# Mutating a minibinder against a WbqC family protein

The target was a WbqC family protein from a Calditrichota bacterium.

Target sequence: MPKTLAAALPEYLPTLPFFKKMQIADVFLLADDVMFSRQSPVQRCRIRTADGELWLSVPVLQKQRGRQNIGDVIIDETRNWRQKHWRNLRHSYQFSAYFDFFADEFSAMYDDCWQHLLEVNIASIETLCKCLQLRPEMVRASAIAIPETGSASERIAELTIACGCDVYLASPGDRRFLDETAFKKRGIQLQYLQDSGSGENWYSAVDALFQKGPVALR

Starting design: MSDDERDALYQELESRADFFLSYGAKEDVVRETVREFVREHVDDDDDEELRRAAERVFDLLRRR

Computed backbone of the complex, before any changes:
Amino acid sequence: MPKTLAAALPEYLPTLPFFKKMQIADVFLLADDVMFSRQSPVQRCRIRTADGELWLSVPVLQKQRGRQNIGDVIIDETRNWRQKHWRNLRHSYQFSAYFDFFADEFSAMYDDCWQHLLEVNIASIETLCKCLQLRPEMVRASAIAIPETGSASERIAELTIACGCDVYLASPGDRRFLDETAFKKRGIQLQYLQDSGSGENWYSAVDALFQKGPVALR
Amino acid sequence: MSDDERDALYQELESRADFFLSYGAKEDVVRETVREFVREHVDDDDDEELRRAAERVFDLLRRR
Repeated sequence: MPKTLAAALPEYLPTLPFFKKMQIADVFLLADDVMFSRQSPVQRCRIRTADGELWLSVPVLQKQRGRQNIGDVIIDETRNWRQKHWRNLRHSYQFSAYFDFFADEFSAMYDDCWQHLLEVNIASIETLCKCLQLRPEMVRASAIAIPETGSASERIAELTIACGCDVYLASPGDRRFLDETAFKKRGIQLQYLQDSGSGENWYSAVDALFQKGPVALR
Repeated sequence: MSDDERDALYQELESRADFFLSYGAKEDVVRETVREFVREHVDDDDDEELRRAAERVFDLLRRR
């Protein structure tokens, strides 16, 4: 049986396509060795409001040098961000059909204390996995050694091999960055997620979860 | 395309660019790929959207 790898940045309360890839994959790789970028999905997510949308942004300490890997980012716990984020989630979704079903899971998540942004993001991913009834095998890219040379496609194909997989499942938007020849040369099949849901993909998966429940992925 | 839908596409494109740059994609290839993507999704009369997308990619590249 061919095994499928999918990968993503370890994002904060990710959107639905993140979990749709995870649903299909046999191994899901969290790219924690990627450089941290401010205002990226690693730091923030979007939720729905009556007037449009709201960003939930996790405050982080700035490194003096300005560059650091996602795995090294430290949360600024001098900011009361956990209470603020939970309050905003309640305000936006308290009357949604499934909010009460899952509220305790997210309340418990925001009661925890963390030092690293990666810990928050993994907690947010695991909480959503639980609510969406997913049990993925997740691995961290920092735990896997691959050659540092070659094109992006060559390195991703090597990563697929190192994870013991035969198929790499990409998002549709990855198509312009990928060279199928690099995968074929290594015996790796390149596949793309089939997903046409546009409006739902704008928000964190919490939006679909609270409105539709566990079937949000269907 | 609404402004919300356009911003969603640009945010997703920025996240993808960051991922691929970290795995060895060359900056000029990523920059050109972003420009081609934006051209396909905005009118030529909407040069501001192309400039905004390019600025976001340039900001990402400076952080590397």

The 64-residue, three-helix binder met the target mainly through helix 1. Its F19, F20 and Y23 lay against a largely hydrophobic surface that included target L9, A31, I156, L159 and F177, while binder R16 formed a salt bridge with target D174. Helix 2 covered target R176 and F177, and the binder's C-terminus reached target R67.

All structures and binding effects here are computed and would need confirming by experiment. Each mutant was compared with the parent sequence, the best design at that point.

## 1. D7I and V30W

Together, D7I and V30W weakened predicted binding. Binder D7, on helix 1, had made no lasting contact, while V30, on helix 2, had rested against target F177. The mutant could not be placed reliably. Tryptophan may have been too bulky there, but the mutations were not separated.

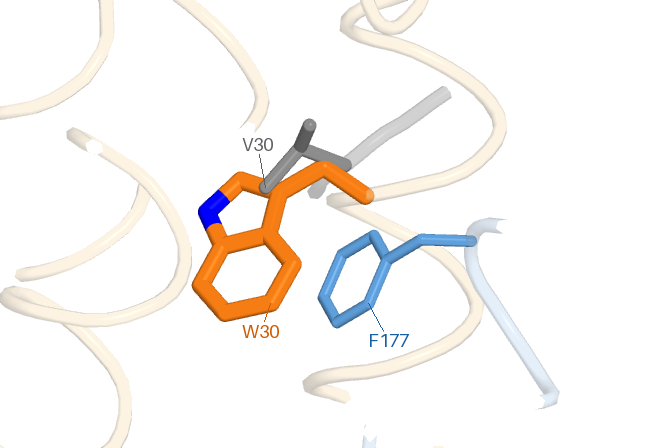
V30W beside target F177, with the old side chain in gray, the new one in orange and the target in blue. Dashes in these pictures mark polar contacts in a single prediction; the discussion ignores those that don't recur across predictions.

## 2. F20V

Predicted binding was weaker with F20V. This helix 1 phenylalanine had nestled among target I156, D174, F177 and L178. The mutant's position was uncertain, but a short, branched valine probably could not fill the space left by the ring.

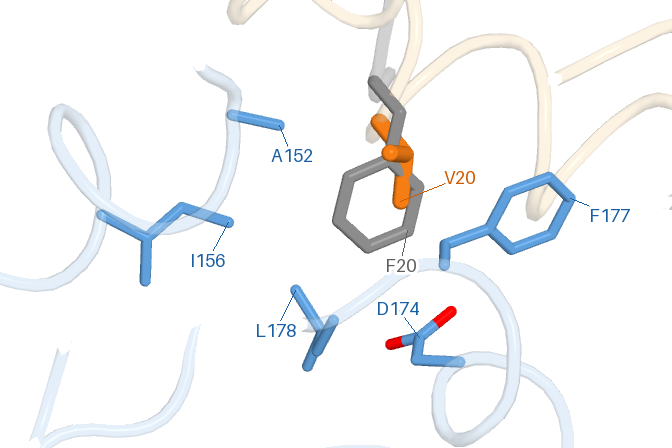
F20V among target I156, D174, F177 and L178.

## 3. R16F and D18S

The helix 1 pair R16F and D18S gave weaker predicted binding. Binder R16 had lain along target G173 and paired with D174, whereas binder D18 had only grazed target V34, M35 and S37. Phenylalanine cannot form a salt bridge, but without a dependable model of the complex the cause remained open.

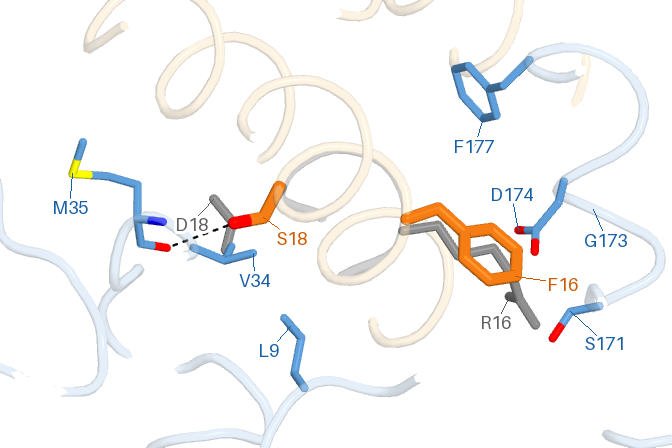
R16F and D18S near target V34, M35, G173 and D174.

## 4. G24D and R64Y

With G24D and R64Y, binding was predicted to be weaker. Binder G24, in a loop, had skimmed target G150, A152 and R155, and the terminal R64 had hydrogen-bonded through its backbone to target R67. No trustworthy placement emerged. The loop may have needed glycine's flexibility, though either mutation could have been responsible.

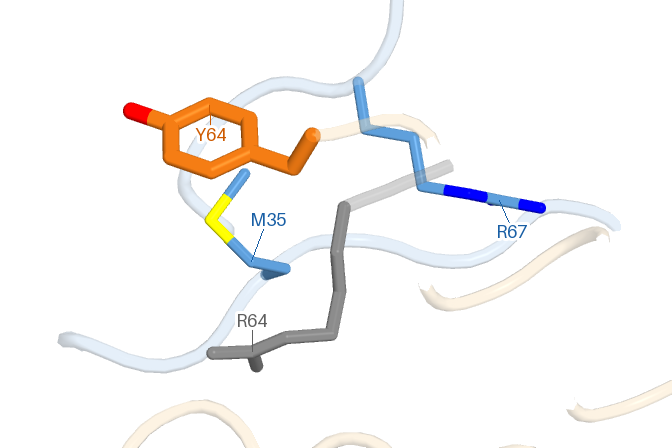
R64Y near target M35 and R67.

## 5. T33A

T33A strengthened predicted binding and entered the parent sequence. At this helix 2 position, alanine touched target R176 and F177 just as threonine had, so the contacts did not explain the gain. Alanine's greater preference for helices may have helped.

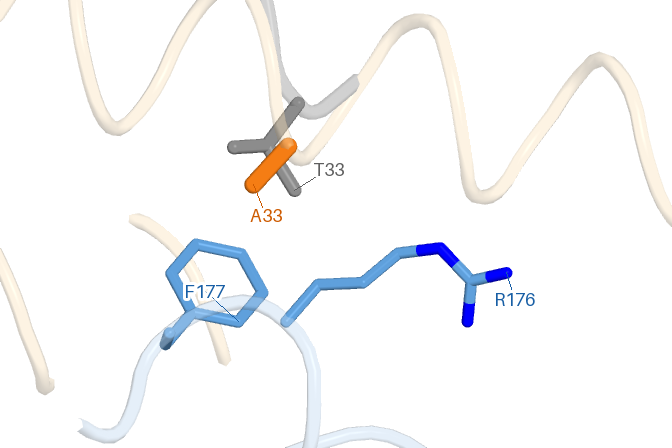
T33A beside target R176 and F177.

## 6. Q11E and R63E

Combining Q11E with R63E made predicted binding stronger, and both were kept. On helix 1, Q11 had leaned on target W55. Glutamate retained that contact, reached target P41 and formed salt bridges with R44 and R46. On helix 3, R63E gave up a marginal contact with target R67. Elsewhere, binder D4 met target E53, and binder D18 hydrogen-bonded to target S37. The new charge pairing seemed the likeliest cause, although Q11E was not tested alone.

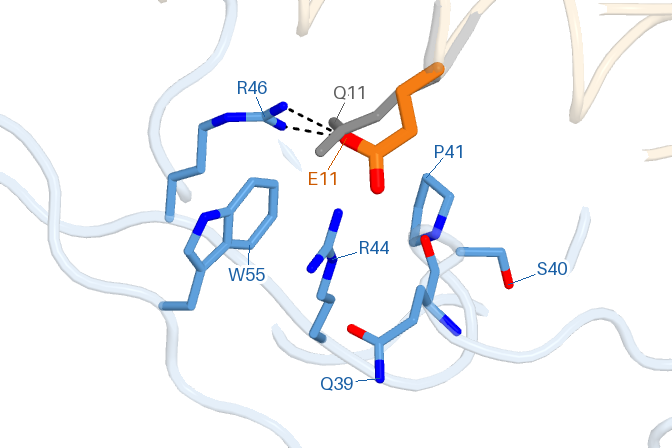
Q11E among target P41, R44, R46 and W55.

## 7. E11Y

Predicted binding became much weaker with E11Y. The tyrosine lay against target T15, P41 and W55 and hydrogen-bonded to the backbone of R44, but the salt bridges to R44 and R46 were gone. A neutral ring was apparently a poor substitute for a carboxylate beside these arginines.

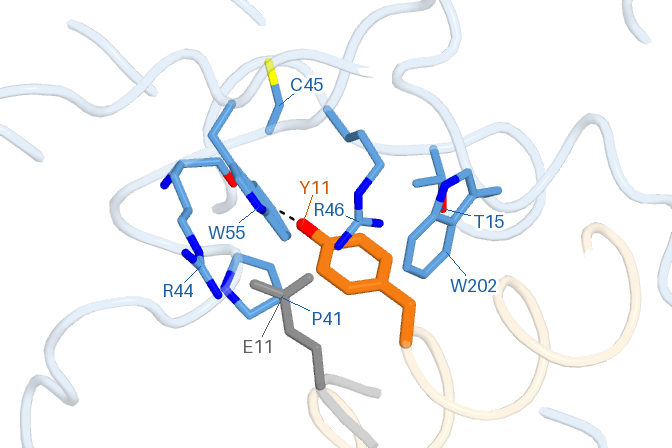
E11Y among target T15, P41, R44, R46 and W55.

## 8. S22E and A25M

The mutant carrying S22E and A25M had far weaker predicted binding and no reliable placement. Binder S22, on helix 1, had sat against target V34 and hydrogen-bonded to the M35 backbone, while binder A25, in the loop, had brushed target A152. Longer side chains may have crowded either site.

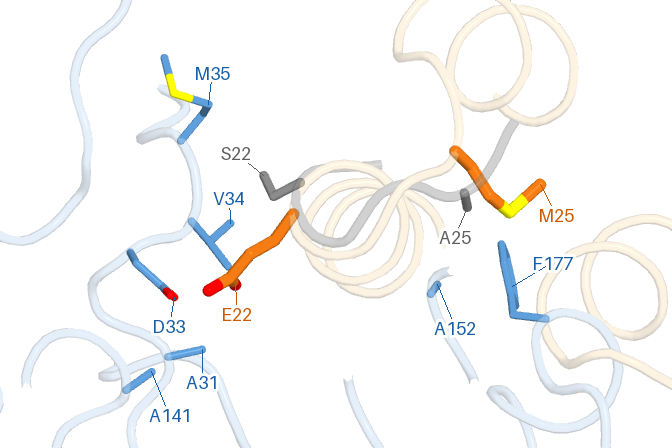
S22E and A25M laid onto the parent's pose, near target V34, M35 and A152.

## 9. D4K and S22L

D4K with S22L also weakened predicted binding greatly, leaving the complex uncertain. Lysine at binder position 4, early in helix 1, should have relieved repulsion from target E53. Suspicion therefore fell on leucine, which is bulkier than serine and lacks its hydroxyl for bonding to target M35, but this remained an inference.

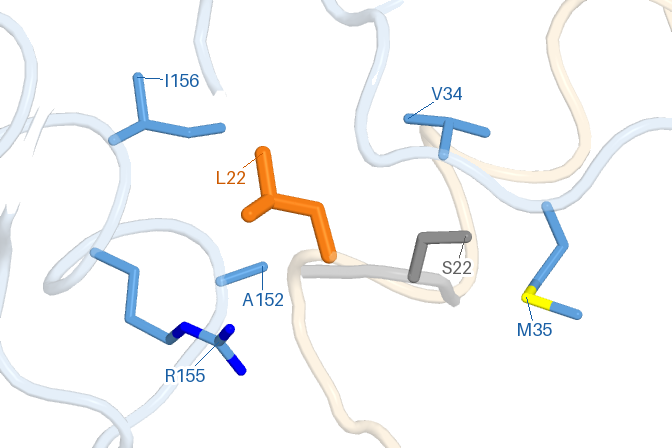
S22L laid onto the parent's pose, near target V34, M35 and R155.

## 10. S15V and E40D

S15V and E40D left predicted binding about the same, so neither was kept. On helix 1, valine settled against target L9 and P41, which serine had scarcely reached. On helix 2, the shorter aspartate lost the salt bridge to target R176. The effects could have cancelled, or both could have been small.

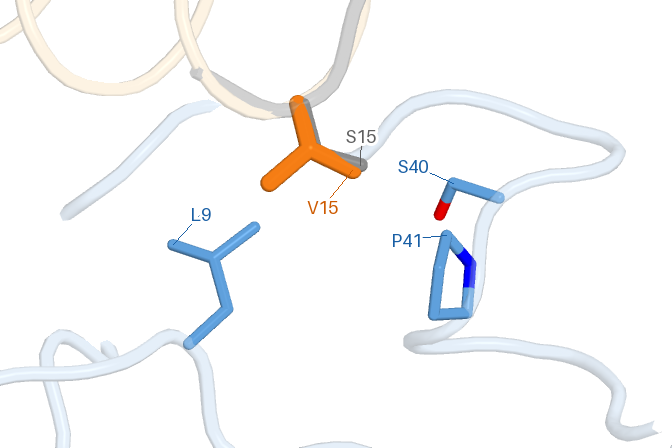
S15V beside target L9, S40 and P41.

## 11. E11M and R51E

Weaker predicted binding followed from E11M and R51E. Methionine made only glancing contact with target Q39, P41 and R44, giving up glutamate's salt bridges and its contact with target W55. Binder position 51, on helix 3, had no persistent target contact in either form, which pointed to position 11 as the likelier cause.

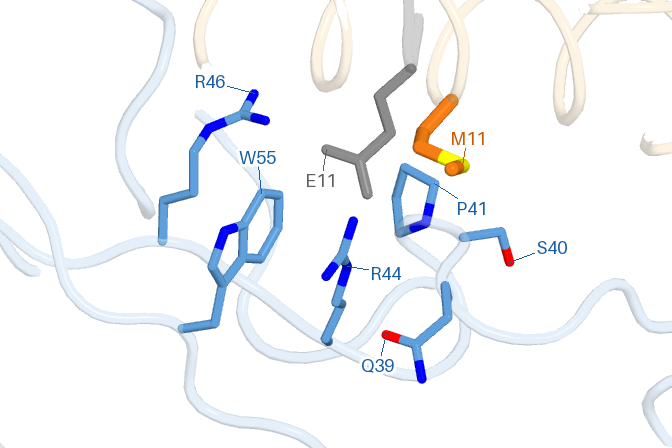
E11M among target Q39, P41, R44, R46 and W55.

## 12. A8K and E40R

With A8K and E40R, predicted binding was far weaker. On helix 1, lysine kept alanine's contact with target W202 and paired with E53, but brought positive charge close to target R46. Arginine at binder position 40 lost the salt bridge to target R176, and binder R16 lost its hydrogen bond to target G173. Repulsion from either target arginine may have contributed.

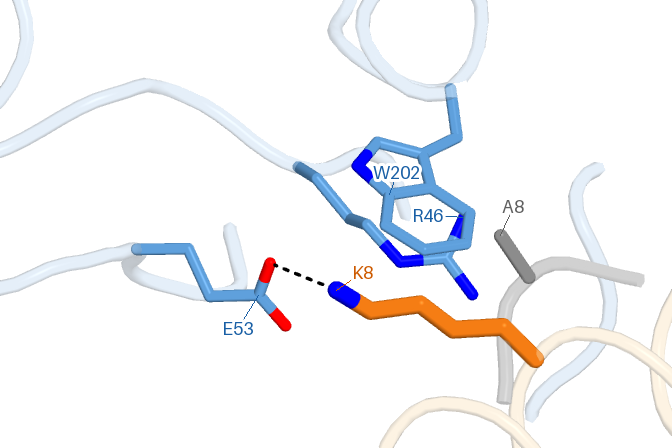
A8K among target R46, E53 and W202.

## 13. S15V

Alone, S15V made no appreciable difference to predicted binding and was not retained. Valine again fitted more closely than serine against target L9 and P41, without benefit. Read alongside mutant 10, this suggested that the salt bridge from binder E40 also mattered little.

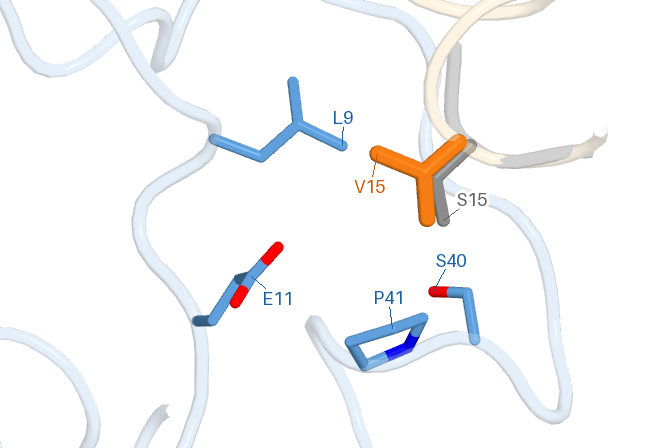
S15V with target L9, S40 and P41.

## 14. D18N

Predicted binding grew stronger with D18N, which joined the parent sequence. Aspartate had hydrogen-bonded to target S37, whereas asparagine bonded to the backbone of target M35. An amide can donate hydrogen bonds as well as accept them and costs less to remove from water, which may have suited this uncharged stretch of loop.

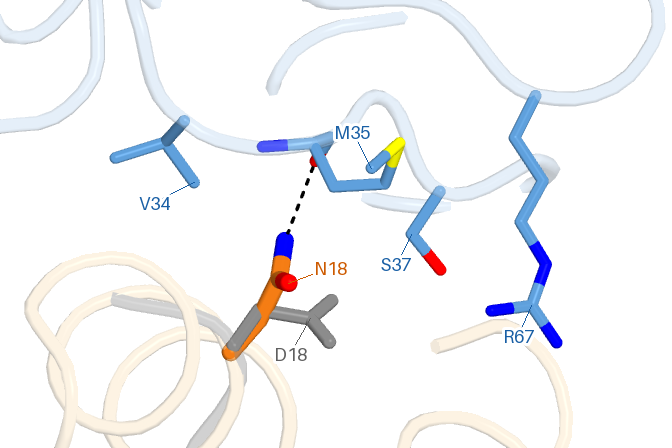
D18N near target V34, M35 and S37.

## 15. R16L

After R16L, predicted binding was essentially unchanged, and the parent kept arginine. Leucine still covered target G173, D174 and F177, but without the hydrogen bond to G173 or the salt bridge to D174. Nonpolar contact seemed able to stand in for those polar interactions.

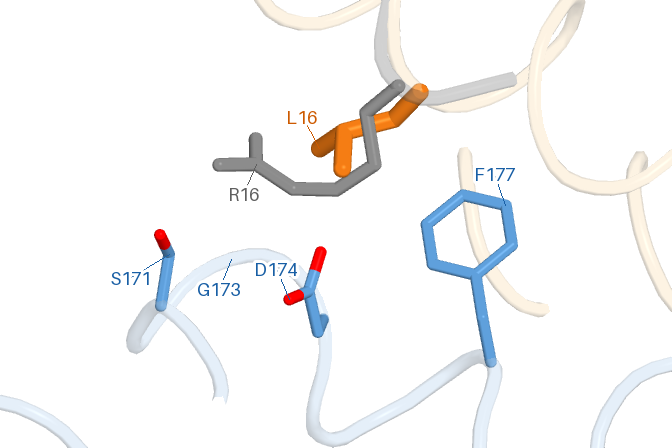
R16L beside target G173, D174 and F177.

## 16. E14Q and F37I

E14Q and F37I together produced stronger predicted binding and were carried forward. On helix 1, E14 had lacked a stable partner, while glutamine hydrogen-bonded to target S37. On helix 2, isoleucine met target F177, where phenylalanine had touched G173. Either could have helped, and the gain came despite binder D7 now lying near the like-charged target E53.

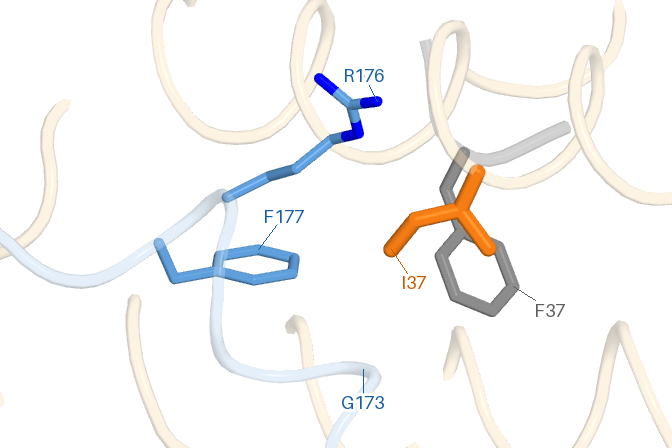
F37I near target G173, R176 and F177.

## 17. E11K and N18I

The combination of E11K and N18I weakened predicted binding. Lysine lost the contacts with target R44, R46 and W55 and only grazed P41. Isoleucine touched target M35 but could not reproduce asparagine's hydrogen bond to its backbone. Both losses plausibly contributed.

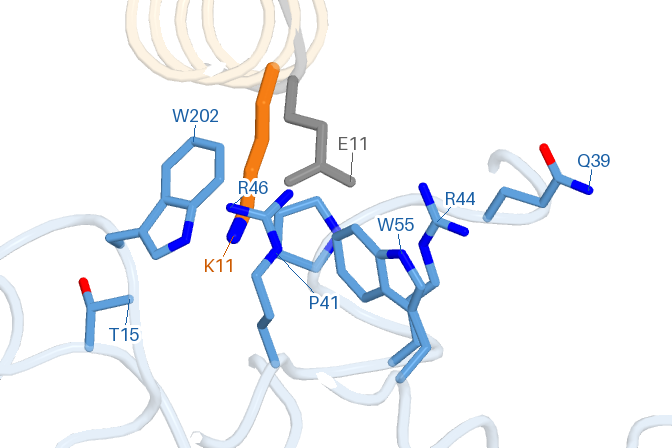
E11K among target P41, R44, R46 and W55.

## The final design and what the predictions favor

The best design was mutant 16, carrying Q11E, E14Q, D18N, T33A, F37I and R63E. Its interface was modelled with confidence, and its predicted binding was far stronger than that of the starting design.

Final sequence: MSDDERDALYEELQSRANFFLSYGAKEDVVREAVREIVREHVDDDDDEELRRAAERVFDLLRER

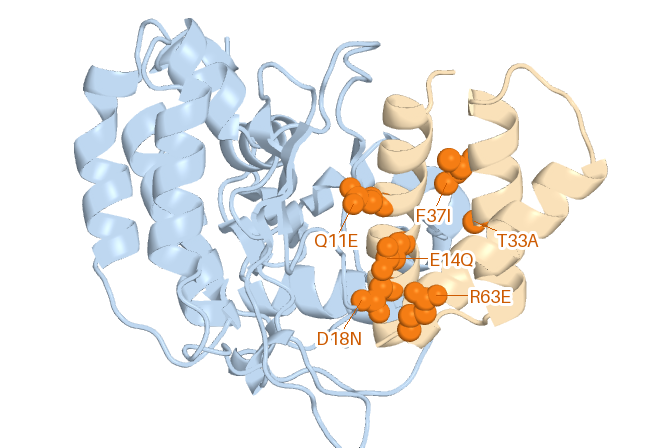
The final complex, with the target in pale blue, the binder in pale orange and side chains that differ from the start as orange spheres.

The predictions favor an aromatic core of binder F19, F20 and Y23 against the surface around target L9, I156, L159 and F177, although only F20 was probed directly. They also favor glutamate at binder position 11, facing target R44 and R46. Along target V34 to S37, they favor neutral hydrogen-bonding side chains, as in binder Q14, N18 and S22. Over target F177, the preferred helix 2 residues were compact and nonpolar: V30, A33 and I37.

Binder positions 15, 16 and 40 tolerated valine, leucine and aspartate, respectively. The predictions argue against shrinking binder F20 or removing the negative charge at position 11. Less certainly, because the mutations came in pairs, they also disfavor larger side chains at binder positions 22, 24 and 30, and positive charges facing target R46 or R176.